# Designing a minibinder for Rhodoferax YdeE

The target is the predicted transcriptional regulator YdeE from Rhodoferax, a protein with an AraC-type DNA-binding domain.

Target sequence, possibly a single domain: MTTIFPPRLVQLAQPKQLAGIRTRTSNADEATPATGKIPALWGRFFSERVAQSVPGYTPQSALYGVYSGYASDAHGAYDLTAAVLSDTVPDGLVGSTVPAGEYLVFEGQGAMPATVVAVWGAVWQYFADAPAHPRTYAADFEEYSGDGRVAVYIGVQA

Starting minibinder: SEELDRVMRIIKRATREARERGLNVRMFALYARHLFIEAYYRNGELSVESVLEVARSILEGMDPDDPKYPIMARLVELLEEEAAQ

The two are predicted to dock like this:
């Protein structure tokens, strides 16, 4: 069973610092099998044990997908960084910073991957129709807790 | 890795077939992306077999009348064929 919670406005008081691996893509590229990059990024993340190489990582650590470097809005190019929280960036990895600020949080609880797909569906529906909180396109991120809980944080203007 | 390449080839083929059927490729691409995440959590590794286990779980929980059911069944079939090699 999948439960999707109403979105909540949340203020991040401090930036998040993360370390991981990154690719640059677009939703147009992701719709085309020959050019899609996101599945391969996550495949590398797991097969190369990227999370395990970051100091401080434990099996209880959340995993993050950070969307940043937007060329324009959701229709343009962006970076995706598969990462874990870290104040340091090991050799061979890249750093990502989620800025402090306001985020609209879309959360789900239930069996994966149906739950995270439903959460993204809720995000797309919310922003498709004159949303009360315009997006900043500074950074957005997925947070996977490993207990059937996933949250998508969308950066918004106050 | 060679296992990642095998899985990626199968995912890309299933995605192409989903487009040819007129399905919402954006939602299907999200399922494909999250197969890797779930395989890691369930099995501790990414392989044809670990991805197959997740794909079977998705299909088992899916309404047979869901428009995505035939392509998910096709994905499971492709993974089963690859695992048997």
């Amino acid at each position: 069973m999948t439960t999707i919670f109403p979105p909540r406005l949340v203020q991040l008081a401090q930036p998040k610092q993360l370390a991981g691996i990154r690719t640059r893509t677009s939703n147009a590229d992701e719709a085309t099998p020959a050019t899609g990059k996101i599945p391969a990024l996550w495949g590398r993340f797991f097969s190369e044990r990227v999370a395990q190489s970051v100091p401080g990582y434990t099996p209880q650590s959340a995993l993050y997908g950070v969307y940043s470097g937007y060329a324009s809005d959701a229709h343009g190019a962006y970076d995706l960084t598969a990462a874990v929280l870290s104040d340091t960036v090991p050799d061979g990895l890249v750093g990502s910073t989620v800025p402090a600020g306001e985020y609209l949080v879309f959360e789900g609880q239930g069996a994966m991957p149906a739950t995270v797909v439903a959460v993204w569906g809720a995000v797309w529906q919310y922003f498709a129709d004159a949303p009360a909180h315009p997006r900043t396109y500074a950074a957005d991120f997925e947070e996977y807790s490993g207990d059937g809980r996933v949250a998508v944080y969308i950066g918004v203007q106050a | 890795s060679e296992e990642l390449d095998r899985v990626m080839r199968i995912i890309k083929r299933a995605t192409r077939e989903a487009r040819e059927r007129g399905l919402n490729v954006r939602m299907f691409a999200l399922y494909a992306r999250h197969l890797f995440i779930e395989a890691y959590y369930r099995n501790g590794e990414l392989s044809v077999e670990s991805v197959l286990e997740v794909a079977r779980s998705i299909l088992e929980g899916m309404d047979p009348d869901d428009p995505k059911y035939p392509i998910m069944a096709r994905l499971v079939e492709l993974l089963e064929e690859e695992a048997a090699q």

All structures here are computed, and every effect on binding is inferred from those models rather than measured.

## The first helix and the central helix

What happens when the binder takes L4→S and R33→I together? Its L4 rests on target G43 and R44, while R33 lies against target I38 and W42, hydrogen-bonds to Y67 and forms a salt bridge with E142.

Predicted affinity holds about level, and the starting sequence remains the working design. Serine only grazes the target, and isoleucine keeps the I38 and W42 contacts without the polar bonds, which suggests those bonds are dispensable here.

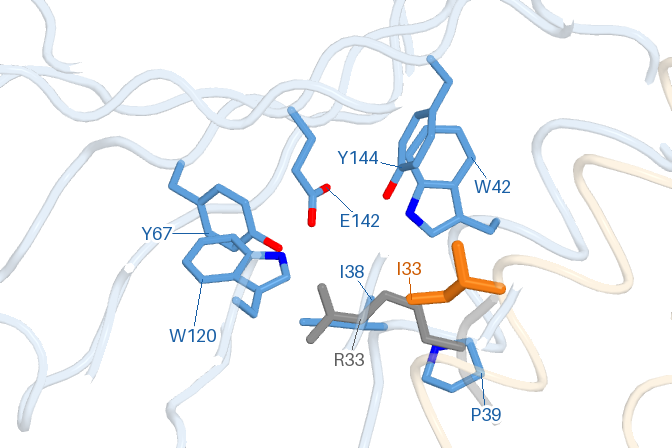
R33→I beside target I38, W42, Y67 and E142, with the old side chain gray, the new one orange and target residues blue. The close-ups each come from a single predicted structure, whose polar contacts are dashed; the description keeps to bonds found in a majority of the models.

Does it matter if the binder is trimmed by A29→G and I58→V? A29 brushes target E30, and I58, in the third helix, sits on target P113.

The pair brings a predicted gain and enters the working design. V58 still meets P113, and G29 skims target P39. Binder A32 now reaches P39 too, and R33 exchanges its contact with target I38 for a hydrogen bond to Y144. Smaller side chains may let the central helix settle differently, but neither mutation can be credited alone.

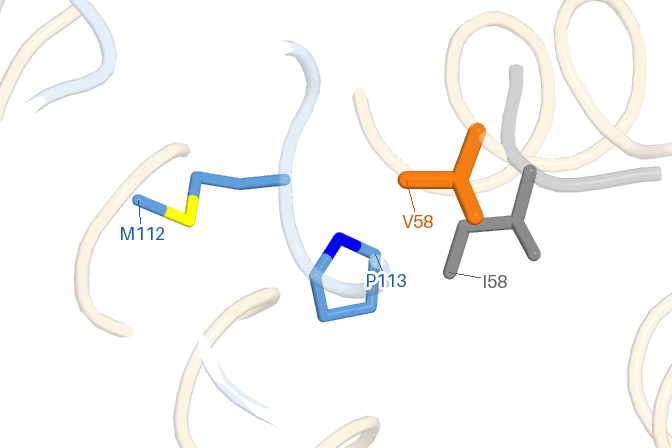
I58→V next to target M112 and P113.

What about V25→T, in the loop before the central helix, where the binder's valine only just reaches target A31?

Predicted binding is essentially unchanged, and the mutation is not kept. Threonine finds no steady partner, and the valine probably had little to lose.

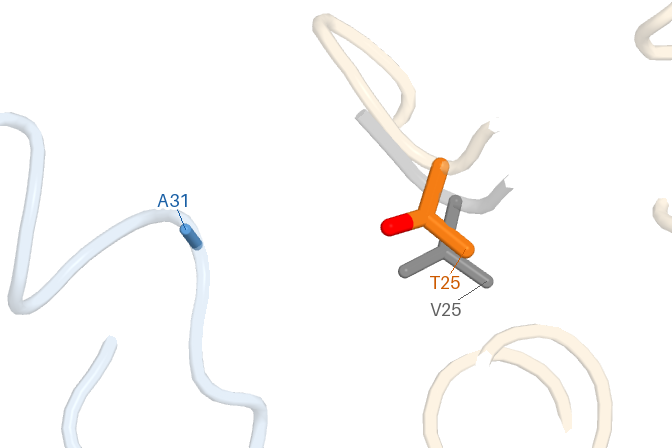
V25→T near target A31.

How does the first helix respond to L4→M with M8→L? Binder L4 covers target G43 and R44, and M8 covers P39 and A40.

The swap is predicted to weaken binding and is dropped. L8 keeps the same partners, but M4 misses R44. Hydrogen bonds also vanish between binder R19 and the target's A31 backbone, and between binder R33 and target Y144. Both side chains remain hydrophobic, so shape is the likelier cause.

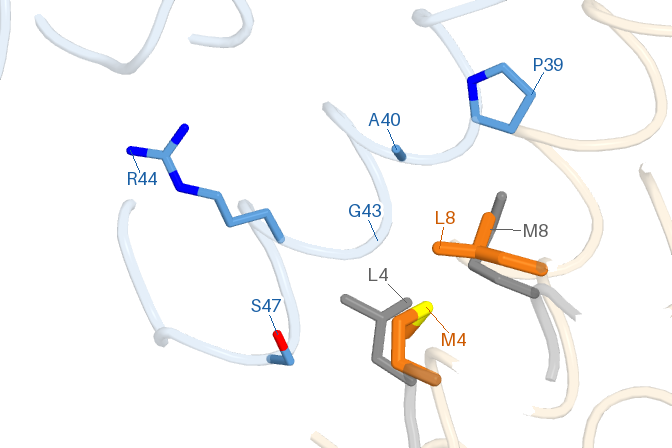
L4→M and M8→L against target P39, A40, G43 and R44.

What does H34→M do in the central helix, where the binder's histidine touches target M112 and P113?

Predicted affinity increases sharply, and M34 joins the working design. Methionine keeps both partners and adds target V116 and Y144, while binder I37 gains target W42 and binder E38 gains M112. The R19 and R33 hydrogen bonds disappear here too. A flexible, nonpolar chain probably fills this hydrophobic patch better than a polar ring does.

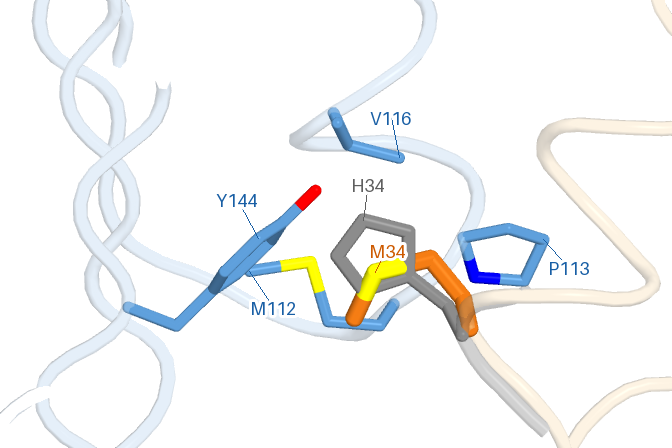
H34→M among target M112, P113, V116 and Y144.

And L4→H by itself, replacing the binder leucine that lies across target G43 and R44?

This gives a large predicted loss, so leucine stays. Histidine touches both residues and target A40 as well, so lost contacts cannot explain the result. The ring may sit awkwardly in this particular design.

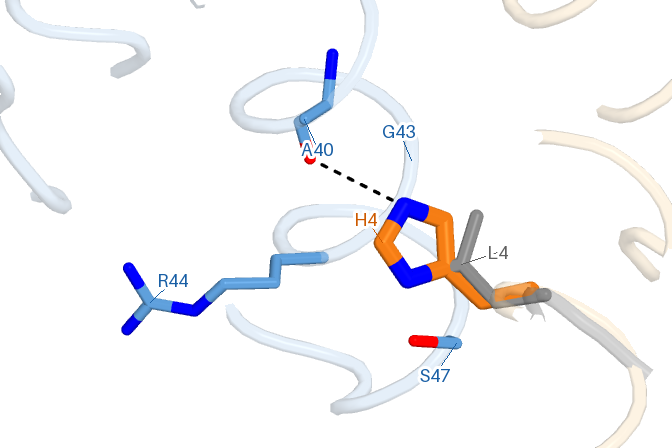
L4→H beside target A40, G43 and R44.

## The central helix and its flanking loops

What follows from Y41→L combined with a return to isoleucine through V58→I? Binder Y41 leans on target L63 and G146 and hydrogen-bonds to the Y144 backbone, while V58 touches target P113.

Predicted affinity hardly moves, and neither mutation is adopted. L41 retains the packing without the hydrogen bond, and I58 stays on P113. Binder M27 gains a backbone hydrogen bond with target A31. Either leucine's bulk is enough at position 41, or the new loop contact compensates.

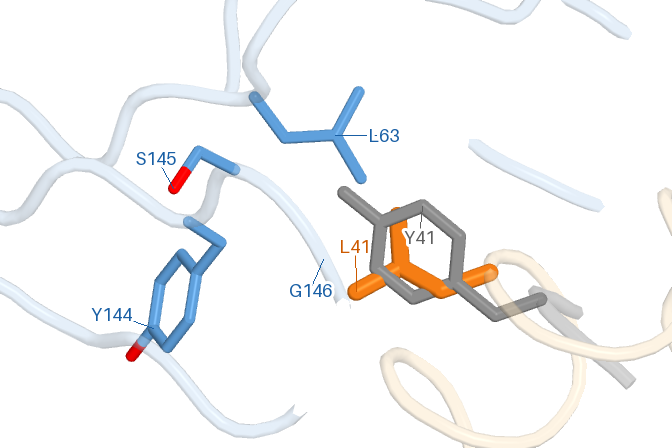
Y41→L near target L63, Y144 and G146.

How does R33→H fare, at the binder arginine that packs against target I38 and W42 and bonds with Y67 and E142?

Predicted affinity decreases, and arginine is retained. Histidine keeps the packing and hydrogen-bonds to target Y144 instead of Y67 and E142. Isoleucine gave up the same bonds without evident cost, though alongside another mutation, so the ring's fit may matter more than the missing salt bridge.

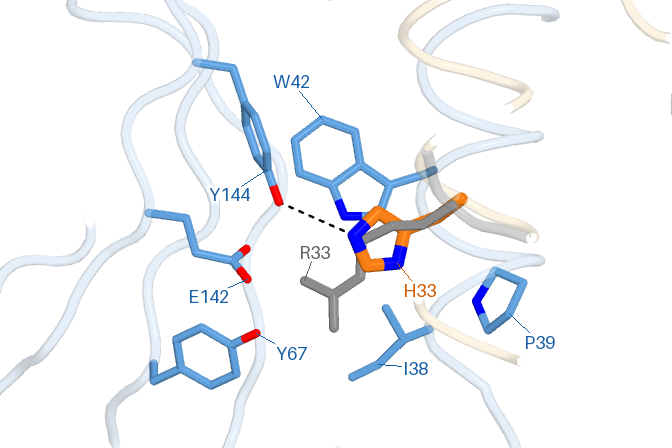
R33→H among target I38, W42, Y67, E142 and Y144.

What comes of pairing T15→G with L46→T? Binder T15, in the first helix, touches target P33, and L46, in the loop after the central helix, touches target G43.

Together they are predicted to strengthen binding, and both are carried forward. G15 scarcely reaches P33, which binder F28 now contacts. T46 lies on target F46, and binder Y41 adds target S145. Less bulk at the edges may let the central helix seat better, though the two contributions cannot be separated.

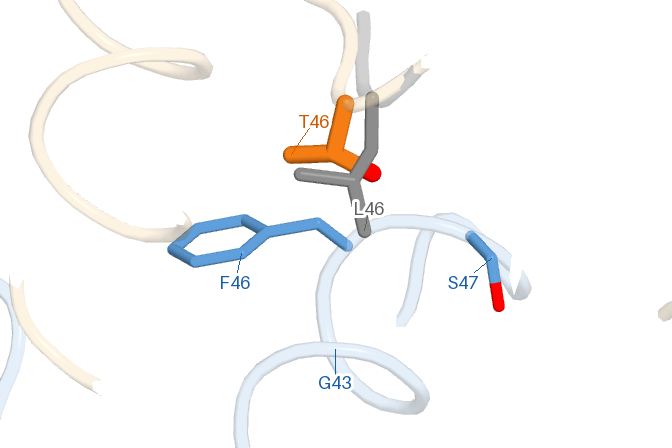
L46→T beside target G43, F46 and S47.

What if the binder receives K12→M and R26→L? K12 lightly brushes target P33 and A34, and R26 is only fleetingly in touch with target W124.

The result is a predicted loss, and both are discarded. M12 remains marginal, L26 lies against target E30, and binder F28 loses target P33. Leucine is a poor chemical partner for glutamate, and removing positive charges near that acidic residue may also contribute.

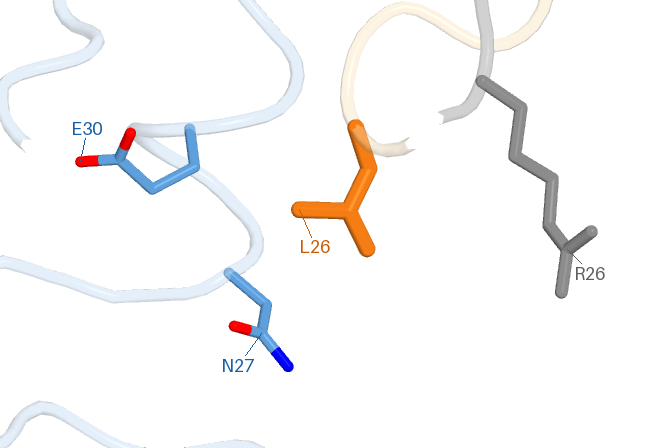
R26→L near target N27 and E30, with the old binder laid onto the new pose.

Does R19→E with V25→T make a difference? Binder R19 grazes target T32, and V25 by now rests on target P33.

No real change in binding is predicted, so the working design stands. Both E19 and T25 contact P33. The charge reversal seems to matter little at this edge of the interface.

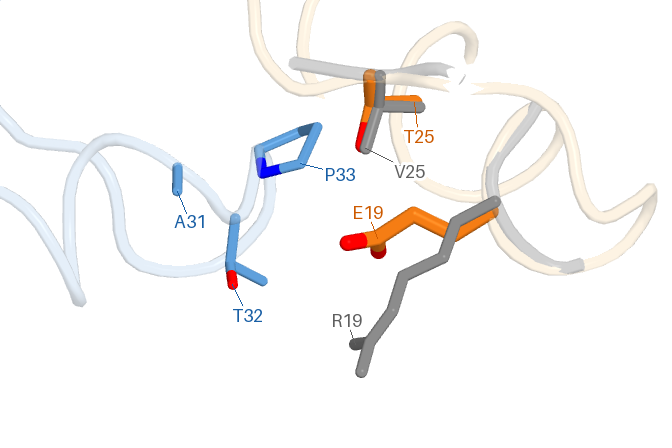
V25→T and R19→E near target A31, T32 and P33.

What does V25→T do alone, now that the binder's valine lies against target P33?

Predicted affinity stays about the same, and valine remains. Threonine holds the proline contact, probably because it has nearly the same branched shape, and binder R19 settles against target T32 and P33.

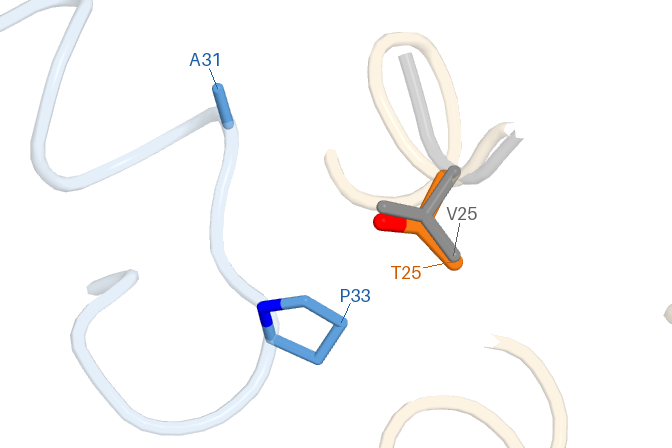
V25→T beside target A31 and P33.

## The target surface from P39 to F46 and its neighbors

How does L4→H behave in the current working design when V25→T accompanies it? Binder L4 still contacts target G43 and R44, and V25 contacts target P33.

The pair is neutral for predicted binding and is not taken up. H4 touches target A40 and G43 but not R44, T25 stays on P33, and binder M8 loses target P39. The earlier penalty for histidine evidently depends on context, perhaps on the intervening mutations at positions 15 and 46.

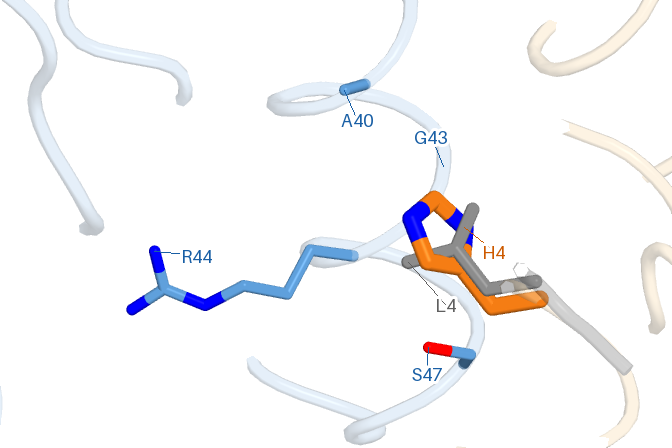
L4→H near target A40, G43 and R44.

What happens when R33→S shortens the binder side chain that spans target I38, W42, Y67 and E142?

Predicted affinity is little altered, and the working design keeps arginine. Serine touches only W42, while binder L30 shifts from target W120 to V116. This single mutation is the clearest sign that the salt bridge adds little overall, perhaps because pairing the charges barely repays the cost of removing their water.

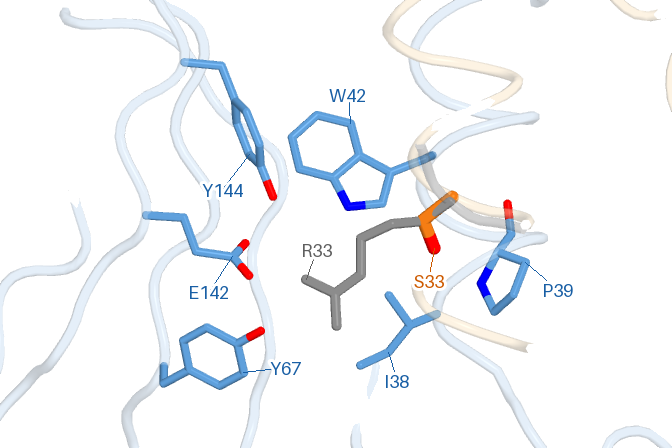
R33→S among target I38, W42, Y67 and E142.

And if L4→H and R33→S come together? They replace the binder's leucine on target G43 and R44, and its arginine on target I38, W42, Y67 and E142.

There is neither a predicted gain nor a predicted loss, and the pair is set aside. H4 meets target A40 and G43, and S33 meets W42. Histidine is now tolerated with different companions, which points to the surrounding design as the reason.

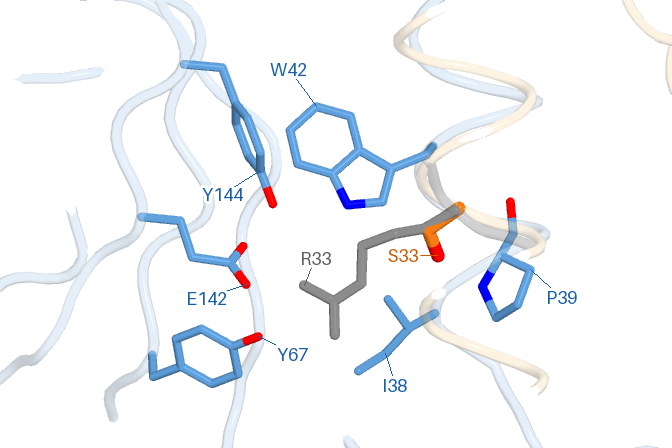
R33→S beside target W42, Y67 and E142.

What is the effect of Y40→F with V58→T? Binder Y40 lies on target F46 and L63 and hydrogen-bonds to Q52 and Y57, while V58 sits on target P113.

Predicted binding remains comparable, and neither is kept. Phenylalanine preserves the ring's packing without the hydrogen bonds, and threonine still meets P113. The ring therefore seems more important than its hydroxyl.

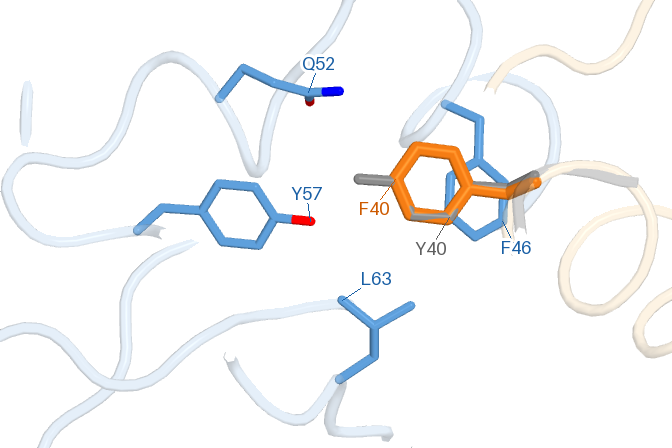
Y40→F among target F46, Q52, Y57 and L63.

What about M8→F with E38→K, where binder M8 rests on target P39 and A40 and binder E38 on target M112?

The predicted loss is large, and the pair is rejected. The model no longer places the binder with confidence, so new contacts cannot be read. A rigid ring might crowd the target helix, or the charge reversal might be unfavorable, but the trial cannot tell these apart.

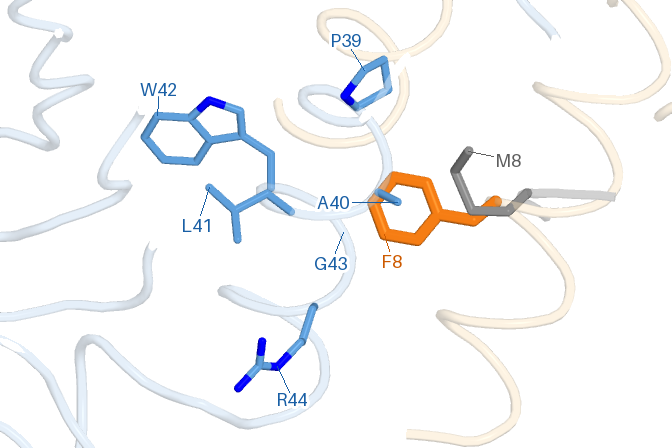
M8→F near target P39 and A40, with the variant laid onto the earlier design's pose.

How does the binder take R33→I with Y41→T? R33 engages target I38, W42, Y67 and E142. Y41 contacts target L63, S145 and G146 and hydrogen-bonds to the Y144 backbone.

Predicted affinity decreases steeply, and the working design is left as it was. I33 packs against target I38, P39 and W42, but T41 has no stable contact, and binder Y40 loses target L63. Since I33 and L41 were each tolerated in other pairs, the short threonine is the likelier cause, though it is not tested alone.

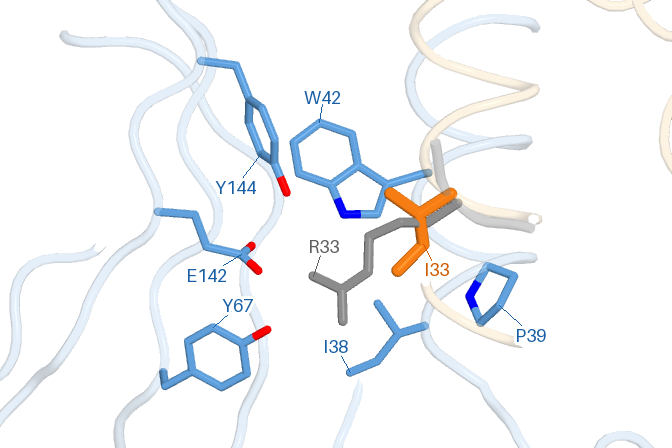
R33→I beside target I38, P39 and W42.

## What the target wants

The best design carries T15→G, A29→G, H34→M, L46→T and I58→V. It has a confidently modelled interface and a large predicted gain over the start.

Its sequence: SEELDRVMRIIKRAGREARERGLNVRMFGLYARMLFIEAYYRNGETSVESVLEVARSVLEGMDPDDPKYPIMARLVELLEEEAAQ

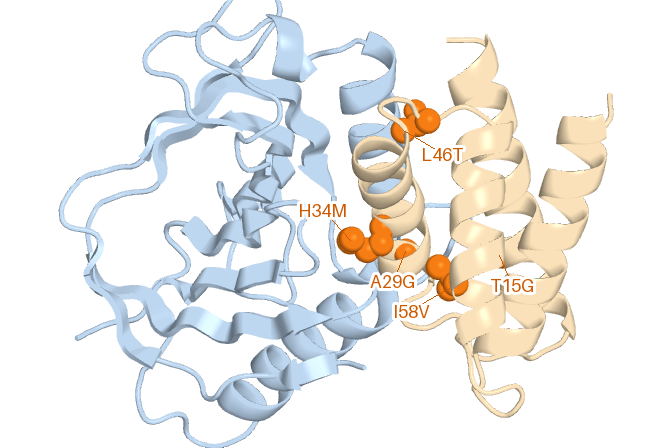
The final complex, with the target pale blue, the binder pale orange and side chains that differ from the start as orange spheres.

The predictions favor a largely hydrophobic central helix. The clearest preference is for methionine over histidine at binder position 34, against target M112, P113, V116 and Y144. Binder M27, L30 and Y31 cover target V117 and its neighbors, while F36 and I37 cover the surface around target F46, although none of these is varied. Positions 40 and 41 appear to need bulk that reaches target L63, with a ring at 40 and tyrosine or leucine at 41. Their hydrogen bonds seem optional, as does the R33 salt bridge.

Around this core, the predictions favor small residues at binder positions 15, 29 and 46, with evidence only from paired mutations. Position 58 accepts valine, isoleucine or threonine against target P113, and position 25 accepts valine or threonine. L4 and M8 are the safest choices on the first helix.

The models argue against histidine at 33 and, in some backgrounds, at 4. They also disfavor the pairs M4 with L8, M12 with L26, F8 with K38, and I33 with T41.